# Antibody recognition of a charged surface on PemK

An antibody facing this site on PemK, a bacterial growth inhibitor, has a mixed chemical problem to solve. Arginines and other charged side chains lie beside exposed loop backbone and small nonpolar patches, and any polar group that gets covered needs a partner to replace the water it loses. All structures and binding outcomes described here come from computation, and none has been measured.

The target sequence is: MASFEQGDVVRVPFPYTNRPTRQARPALVVSKDNAEEGFGLLWVVMITSAENRGWPDDVLIADLAGTGLPVASVIRPAKIATLEVADVSRLGRVPENVRKAVIQAIEKRLS

The starting antibody Fv is: VH: EVTLKESGPALVKPTQTLTLTCTFSGFSLSTSGIGVGWIRQPPGKALEWLANILFNDTKGYNPSLKNRLTISKDTSKNQVVLTMTNMDPVDTATYYCARVVKLAIDVWGQGTMVTVSS VL: DIQMTQSPSSLSASVGDRVTITCLASEDFDDLVAWYQQKPGKAPKLLIYATDKLQSGVPSRFSGSGSGTDYTLTISSLQPEDFATYYCQQSNPFDLTFGGGTKVEIK

Modelled complex:
Amino acid sequence: MASFEQGDVVRVPFPYTNRPTRQARPALVVSKDNAEEGFGLLWVVMITSAENRGWPDDVLIADLAGTGLPVASVIRPAKIATLEVADVSRLGRVPENVRKAVIQAIEKRLS
Amino acid sequence: EVTLKESGPALVKPTQTLTLTCTFSGFSLSTSGIGVGWIRQPPGKALEWLANILFNDTKGYNPSLKNRLTISKDTSKNQVVLTMTNMDPVDTATYYCARVVKLAIDVWGQGTMVTVSS
Amino acid sequence: DIQMTQSPSSLSASVGDRVTITCLASEDFDDLVAWYQQKPGKAPKLLIYATDKLQSGVPSRFSGSGSGTDYTLTISSLQPEDFATYYCQQSNPFDLTFGGGTKVEIK
């Protein structure tokens, strides 16, 4: 059974459709690891091209090494979603400083 | 100079599998941010994206055709191969391979016409 | 799946006209759009990438704009060599779907 950790870059189904879709999107796992196997769910934030930046709180990924992303990208904390673990595949992982920046941005919106 | 060239059969019978090879020069598919894609165009009709493969082996497939398509690369030979199963006369089209940079197609091959008929 | 709908499917215009072509995404896909020009018997040519960035070697009379679901290609002053078919394309790493095309014809 695949497990995912906060900071993993993943391939996910497009979460804004009202039907299951075959179109995939890159995203960042922001939920803590699911070692307990609770509900089989992940919280993710969407990733888009760095050419698409300009939203408040976007976090830049300039260094693609180990991320599995094909282009310089931004993580968009304002676009958070819940997904089934079964629908997700791992692409890579972001550096620690990027993970922390994203988590901080999410926490700020919640508190 | 960046070039891409499609090779494969010009005529395919219904139900057969089409295999197309893209041979490119002037860039490496190991370079970060680079990909190769396949697009087709039936005579007189719109462009239809088929598949792409990126430097890190990330793959995309047209959802309506994904059960019929397989894309692979051989970075050492500067080649990308597309396989399409169960060909039908409606699949008659010009097939292009092309370079993907910044998620757009900046260099196109000349295209190869594939006719599917008995 | 995301559909890209271009309008109009064809238009007639005169040299010097300002031409605007629209590409509508069926959903806000939070991604960018590319635009291509294709002349009969030729492979397409990239005009605009990342919604509004002009490809090297493309005349400045071409421009792109848009966000959300609505994207446009504008030709500020149509030239004789601009009579062609134009396509939009979504720029998603896993899906590069094209619009249906817009044919620009001489009036």

Residues are numbered sequentially along each chain, not by an antibody scheme. Each mutant is made from, and compared with, the baseline, meaning the best design so far.

## The CDR3 loops and their neighbours

Light-chain F94I replaces a ring that rests against target Arg11, Ala24, Arg25 and Pro26. Predicted binding is weaker. The mutant cannot be placed reliably on the target, so its contacts are unknown, but a branched side chain may cover this broad patch less well than a flat ring.

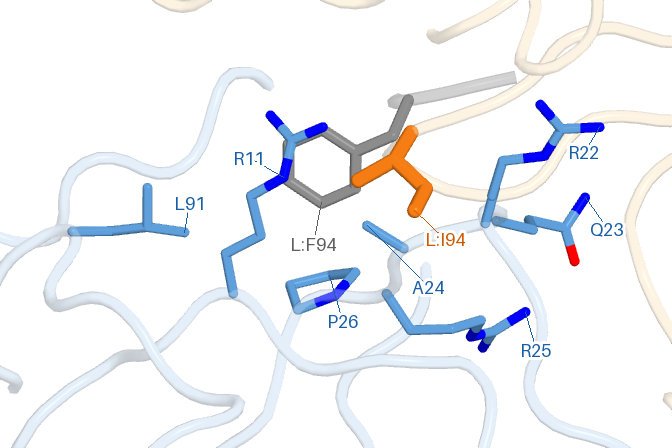
Light-chain F94I is overlaid on the baseline pose, with the old side chain gray, the new one orange and target residues, including Arg11 and Pro26, blue. These views use one predicted model apiece and draw its polar contacts as dashes; only those that persist from model to model count as bonds in the text.

Light-chain F94V puts a smaller branched residue against the same patch. This mutant ranks worse. Its position is also uncertain, though the two results together suggest that hydrophobicity alone cannot stand in for the ring.

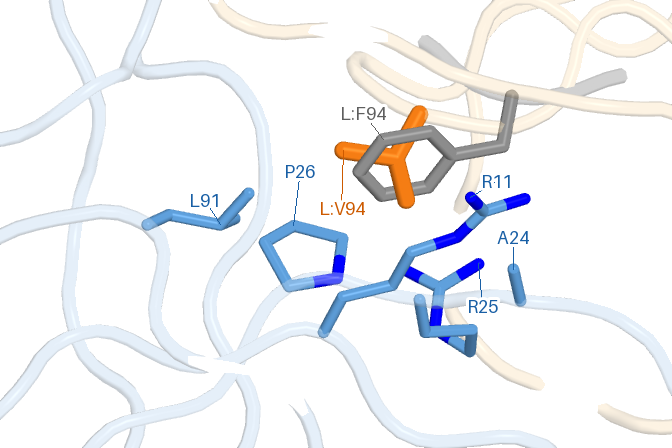
Light-chain F94V is shown with target Arg11, Ala24, Arg25, Pro26 and Leu91.

Heavy-chain L103R and light-chain L32Q make two leucines polar. The first touches target Val71, and the second target Glu51 and Asn52. The pair is predicted to bind worse. Lost nonpolar contact is plausible, but there is no dependable structure, and neither mutation can be singled out.

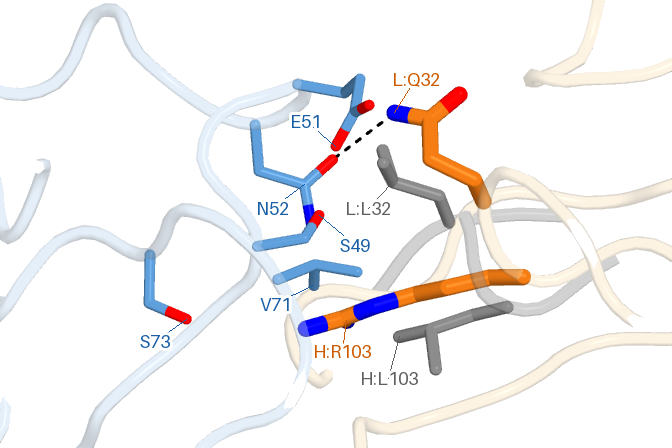
Heavy-chain L103R and light-chain L32Q appear near target Glu51, Asn52 and Val71.

## CDR-H2 and the target loop around Pro70

Heavy-chain L54W enlarges a leucine that lies against target Pro70. Predicted binding is far stronger, and this mutant becomes the baseline. Trp54 reaches both Pro70 and Val71 of the target, while heavy-chain Phe55 gains contact with target Leu64. Aromatic faces stack well on proline rings, which probably contributes to the gain.

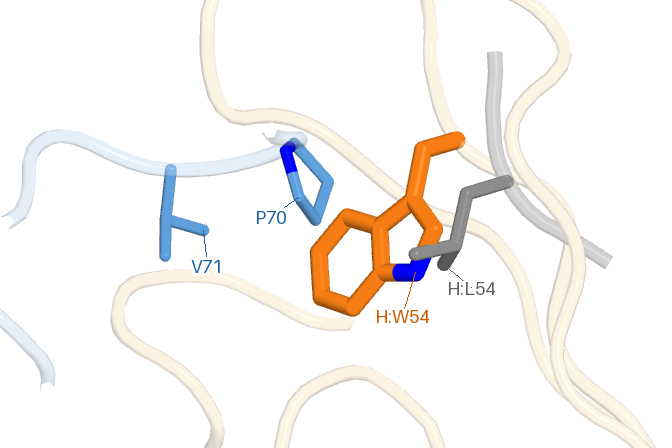
Heavy-chain L54W is shown beside target Pro70 and Val71.

Heavy-chain T58I removes a hydroxyl that hydrogen bonds to the backbone of target Gly68. The mutant ranks about the same and is not kept. Ile58 only grazes target Gly68 and Leu91, and light-chain Phe94 loses its contact with that leucine. The hydrogen bond seems to add little, perhaps because water can replace it.

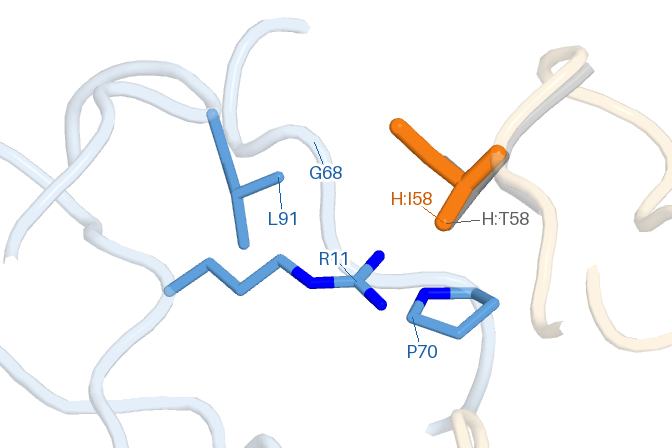
Heavy-chain T58I is shown with target Arg11, Gly68, Pro70 and Leu91.

Heavy-chain T58A removes the same hydroxyl, now alongside light-chain N92E, which replaces an amide bonded to target Gln23 and the Ala24 backbone. The result is a poorer predicted binder. Ala58 makes scant contact, and Glu92 lies against target Arg25 without either former bond. Light-chain Ile2 and Gln90 also lose target Gln23. Glutamate cannot donate hydrogen bonds as asparagine does, which may unsettle this network, although its effect is not isolated.

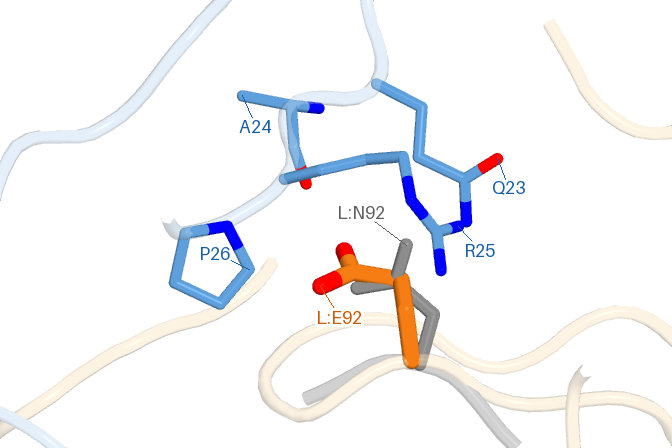
Light-chain N92E appears beside target Gln23, Ala24, Arg25 and Pro26.

## Salt bridges and polar contacts

Heavy-chain N56I and light-chain D30L exchange polar groups for hydrocarbon. Asn56 bonds to the backbone of target Leu69, while Asp30 pairs with target Arg76 and touches Met46. The mutant is inferior by the score. Ile56 lies along target Gly68 to Pro70, and Leu30 meets target Phe14, Arg25 and Met46 while keeping its backbone bonds. The added packing apparently fails to repay the lost hydrogen bond and salt bridge.

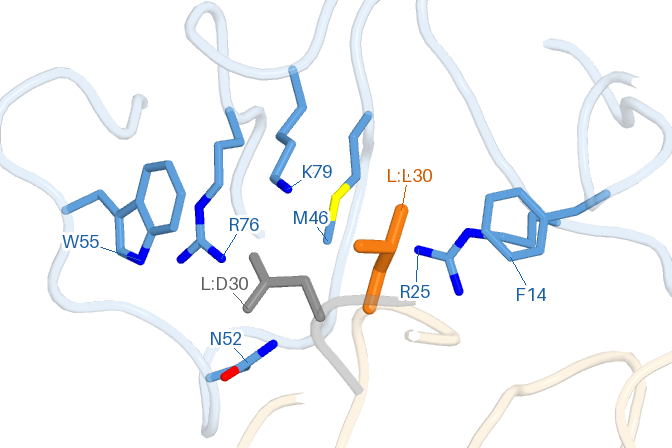
Light-chain D30L is shown among target Phe14, Arg25, Met46, Arg76 and Lys79.

Heavy-chain K102N and light-chain A50S both face target Glu51, which forms a salt bridge with the lysine and just brushes the alanine. Predicted binding is weaker. Asn102 has no lasting target contact, and Ser50 remains marginal. The missing charge pair is the likely cause, though neither mutation is tested alone.

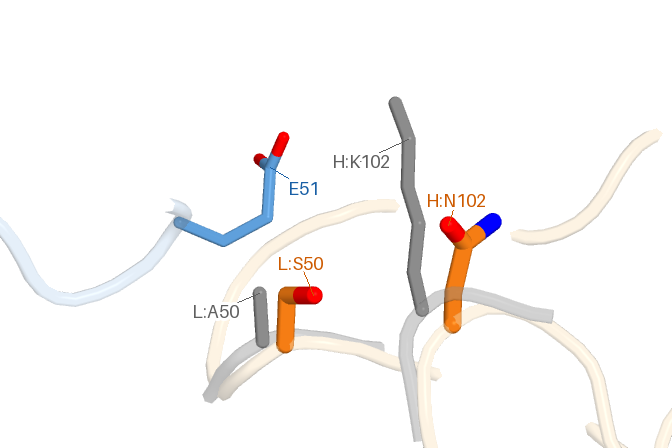
Heavy-chain K102N and light-chain A50S are shown with target Glu51.

Light-chain Q90S shortens a side chain that hydrogen bonds to target Gln23. Predicted binding is essentially unchanged, and the baseline stays. Ser90 no longer holds the target, but light-chain Asp1 and Ile2 form new hydrogen bonds to Gln23, which may compensate.

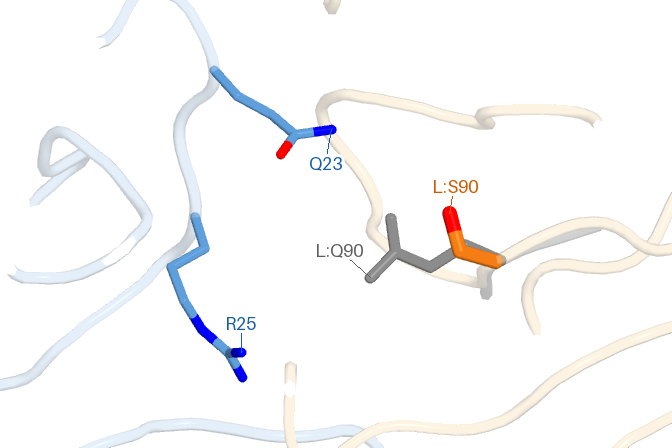
Light-chain Q90S appears with target Gln23 and Arg25.

## Side chains facing the target prolines

Heavy-chain W54V and K102Y replace the ring on target Pro70 and Val71 and the lysine paired with target Glu51. This mutant ranks far worse. No trustworthy complex emerges to explain it, but giving up a broad contact and a salt bridge together is plausibly costly.

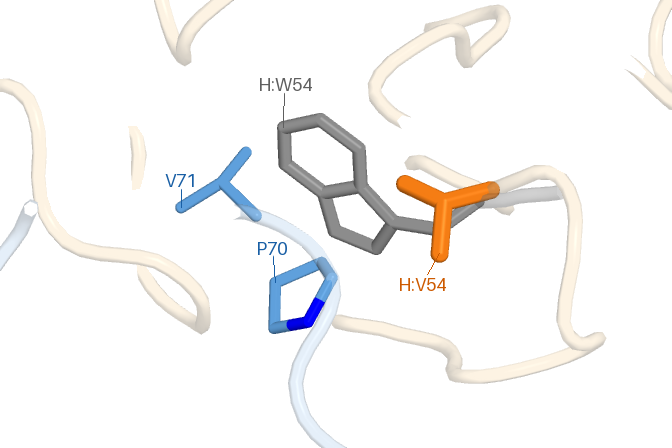
Heavy-chain W54V is shown with target Pro70 and Val71.

Heavy-chain W54F puts a smaller ring at that same spot, and light-chain P93V replaces a proline touching target Pro26 and Pro70. The pair is predicted to bind better, and both mutations enter the baseline. Phe54 keeps target Pro70 but not Val71, and Val93 retains both target prolines.

Elsewhere, heavy-chain Pro63 meets target Gln23, and heavy-chain Ser64 and light-chain Asp1 engage target Arg22. Light-chain Phe29 and Asp31 lose their bonds to target Arg25, as does light-chain Gln90 to target Gln23. The antibody may be settling at a slightly different angle, but the credit cannot be divided between the mutations.

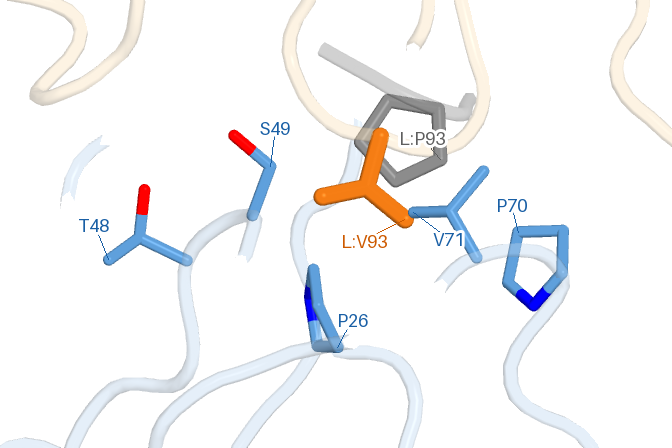
Light-chain P93V is shown among target Pro26, Thr48, Ser49, Pro70 and Val71.

## CDR-L1 and its surroundings

Light-chain E27H alters a glutamate that touches target Thr17 and Asn18 and bonds to the Asn18 backbone. The mutant is about level by the score and is set aside. His27 keeps only the Thr17 contact, suggesting that the bond contributes little.

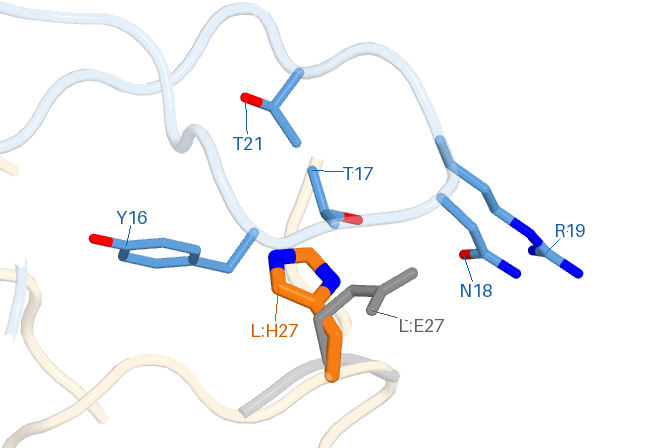
Light-chain E27H appears near target Thr17, Asn18 and Arg19.

Light-chain D30Y and L32P change the loop further along. In this baseline, Asp30 forms salt bridges with target Arg25, Arg76 and Lys79, while Leu32 rests on target Glu51 and Asn52. The mutant is a poorer predicted binder. Tyr30 touches target Trp55 and hydrogen bonds to Lys79, Pro32 makes only glancing contact, and light-chain Asp31 loses its bonds to target Ser49. Lost charge, a loop constrained by proline, or both could be responsible.

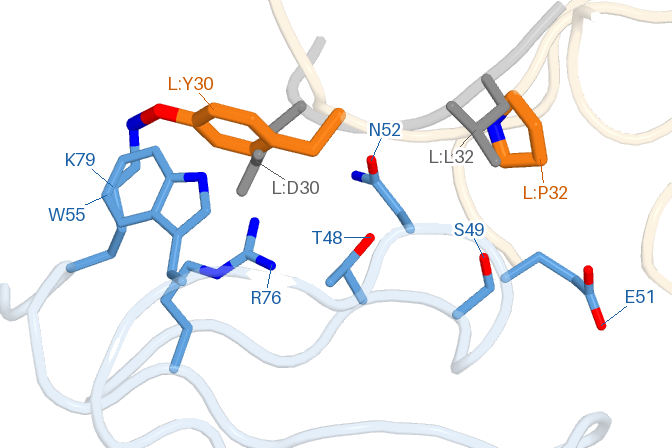
Light-chain D30Y and L32P are shown with target Ser49, Glu51, Asn52, Trp55, Arg76 and Lys79.

Heavy-chain G33T adds a side chain where glycine skims target Leu64, Pro70 and Val71, while light-chain D30I replaces the same salt-bridging aspartate. Predicted binding is weaker. Thr33 settles against target Val71, but Ile30 retains only a faint touch on target Asn52. Every mutant lacking Asp30 ranks worse, which suggests that this basic patch favors a carboxylate, although each carries a second mutation.

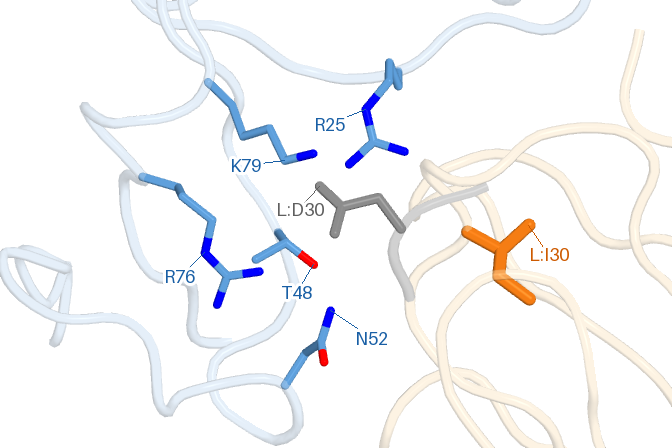
Light-chain D30I is shown with target Arg25, Thr48, Asn52, Arg76 and Lys79.

## CDR-H2 and CDR-L3

Heavy-chain F54Y adds a hydroxyl to the ring on target Pro70. The ranking hardly moves, so Phe54 stays. Tyr54 makes the same contact, and light-chain Val93 and Asp95 pick up target Thr48 and the Ala24 backbone, respectively. The ring seems to matter more than the hydroxyl, which finds no target partner.

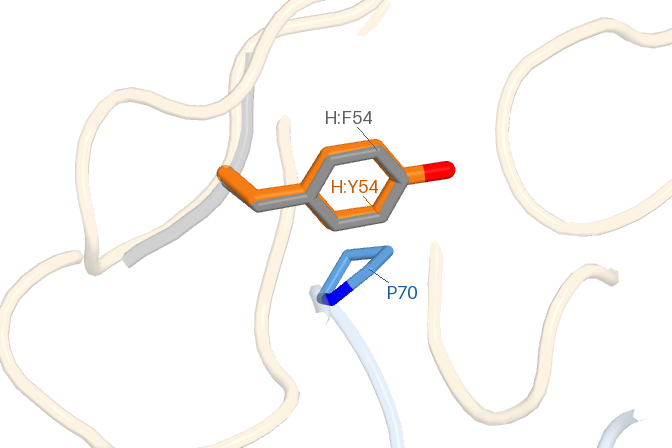
Heavy-chain F54Y appears beside target Pro70.

Light-chain T97L replaces a threonine that hydrogen bonds to target Gln23. The mutant is predicted to bind worse. Leu97 scarcely reaches Gln23, and heavy-chain Ser64 and light-chain Asp1 lose contacts with target Arg22. These losses seem to outweigh new salt bridges from light-chain Asp31 and Lys53 to target Arg25 and Glu51.

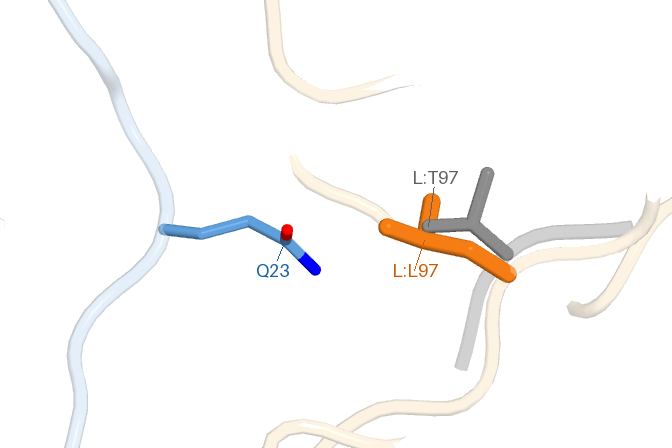
Light-chain T97L is shown with target Gln23.

Light-chain F94D puts a carboxylate in place of the ring, which now spans target Arg11, Ala24, Arg25, Pro26, Pro70 and Leu91. Predicted binding is far weaker. Asp94 forms a salt bridge with Arg11 but gives up the packing, and hydrogen bonds from both chains to target Arg22 disappear. A charge pair appears to be a poor substitute for such broad coverage.

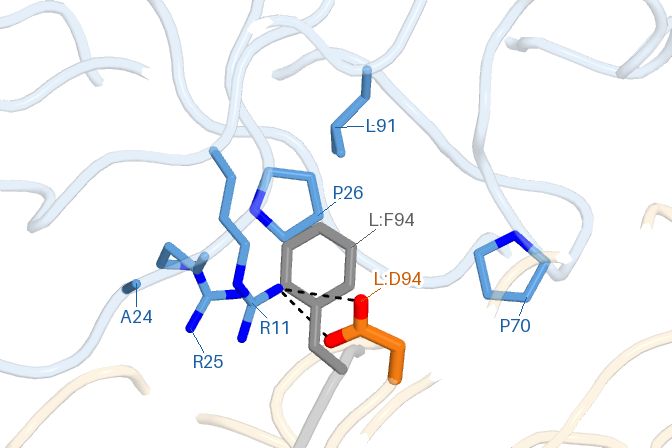
Light-chain F94D is shown among target Arg11, Ala24, Arg25, Pro26, Pro70 and Leu91.

## The whole interface

The best design overall is the mutant that combines heavy-chain W54F with light-chain P93V. Its net differences from the start are heavy-chain L54F and light-chain P93V, and it is a far better predicted binder, with a confidently modelled interface.

Its sequence is: VH: EVTLKESGPALVKPTQTLTLTCTFSGFSLSTSGIGVGWIRQPPGKALEWLANIFFNDTKGYNPSLKNRLTISKDTSKNQVVLTMTNMDPVDTATYYCARVVKLAIDVWGQGTMVTVSS VL: DIQMTQSPSSLSASVGDRVTITCLASEDFDDLVAWYQQKPGKAPKLLIYATDKLQSGVPSRFSGSGSGTDYTLTISSLQPEDFATYYCQQSNVFDLTFGGGTKVEIK

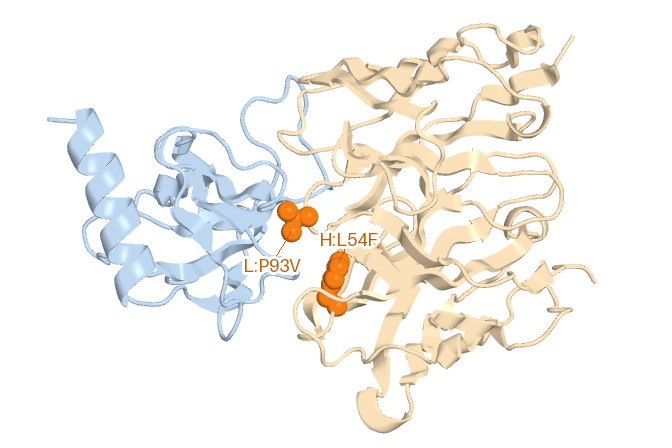
The final complex shows the target in pale blue and the antibody in pale orange, with the side chains changed by heavy-chain L54F and light-chain P93V as orange spheres.

The predictions favor two aromatic anchors. One is light-chain Phe94, across target Arg11 and Ala24 to Pro26. The other is heavy-chain position 54 on target Pro70, where tryptophan far outranks leucine and tyrosine matches phenylalanine. Light-chain Val93 is supported only in combination with heavy-chain Phe54.

Around these anchors, the predictions favor a hydrogen-bonding threonine at light-chain position 97, facing target Gln23. Paired mutations suggest, less firmly, keeping acidic light-chain Asp30 at the target's basic patch, basic heavy-chain Lys102 at target Glu51, the backbone-binding amides of heavy-chain Asn56 and light-chain Asn92, and nonpolar heavy-chain Leu103 and light-chain Leu32. Heavy-chain position 58 and light-chain positions 27 and 90 tolerate the single mutations tried. The changes to avoid, by these predictions, are replacing an anchor ring with a small or charged side chain and trading a matched charge for extra nonpolar bulk.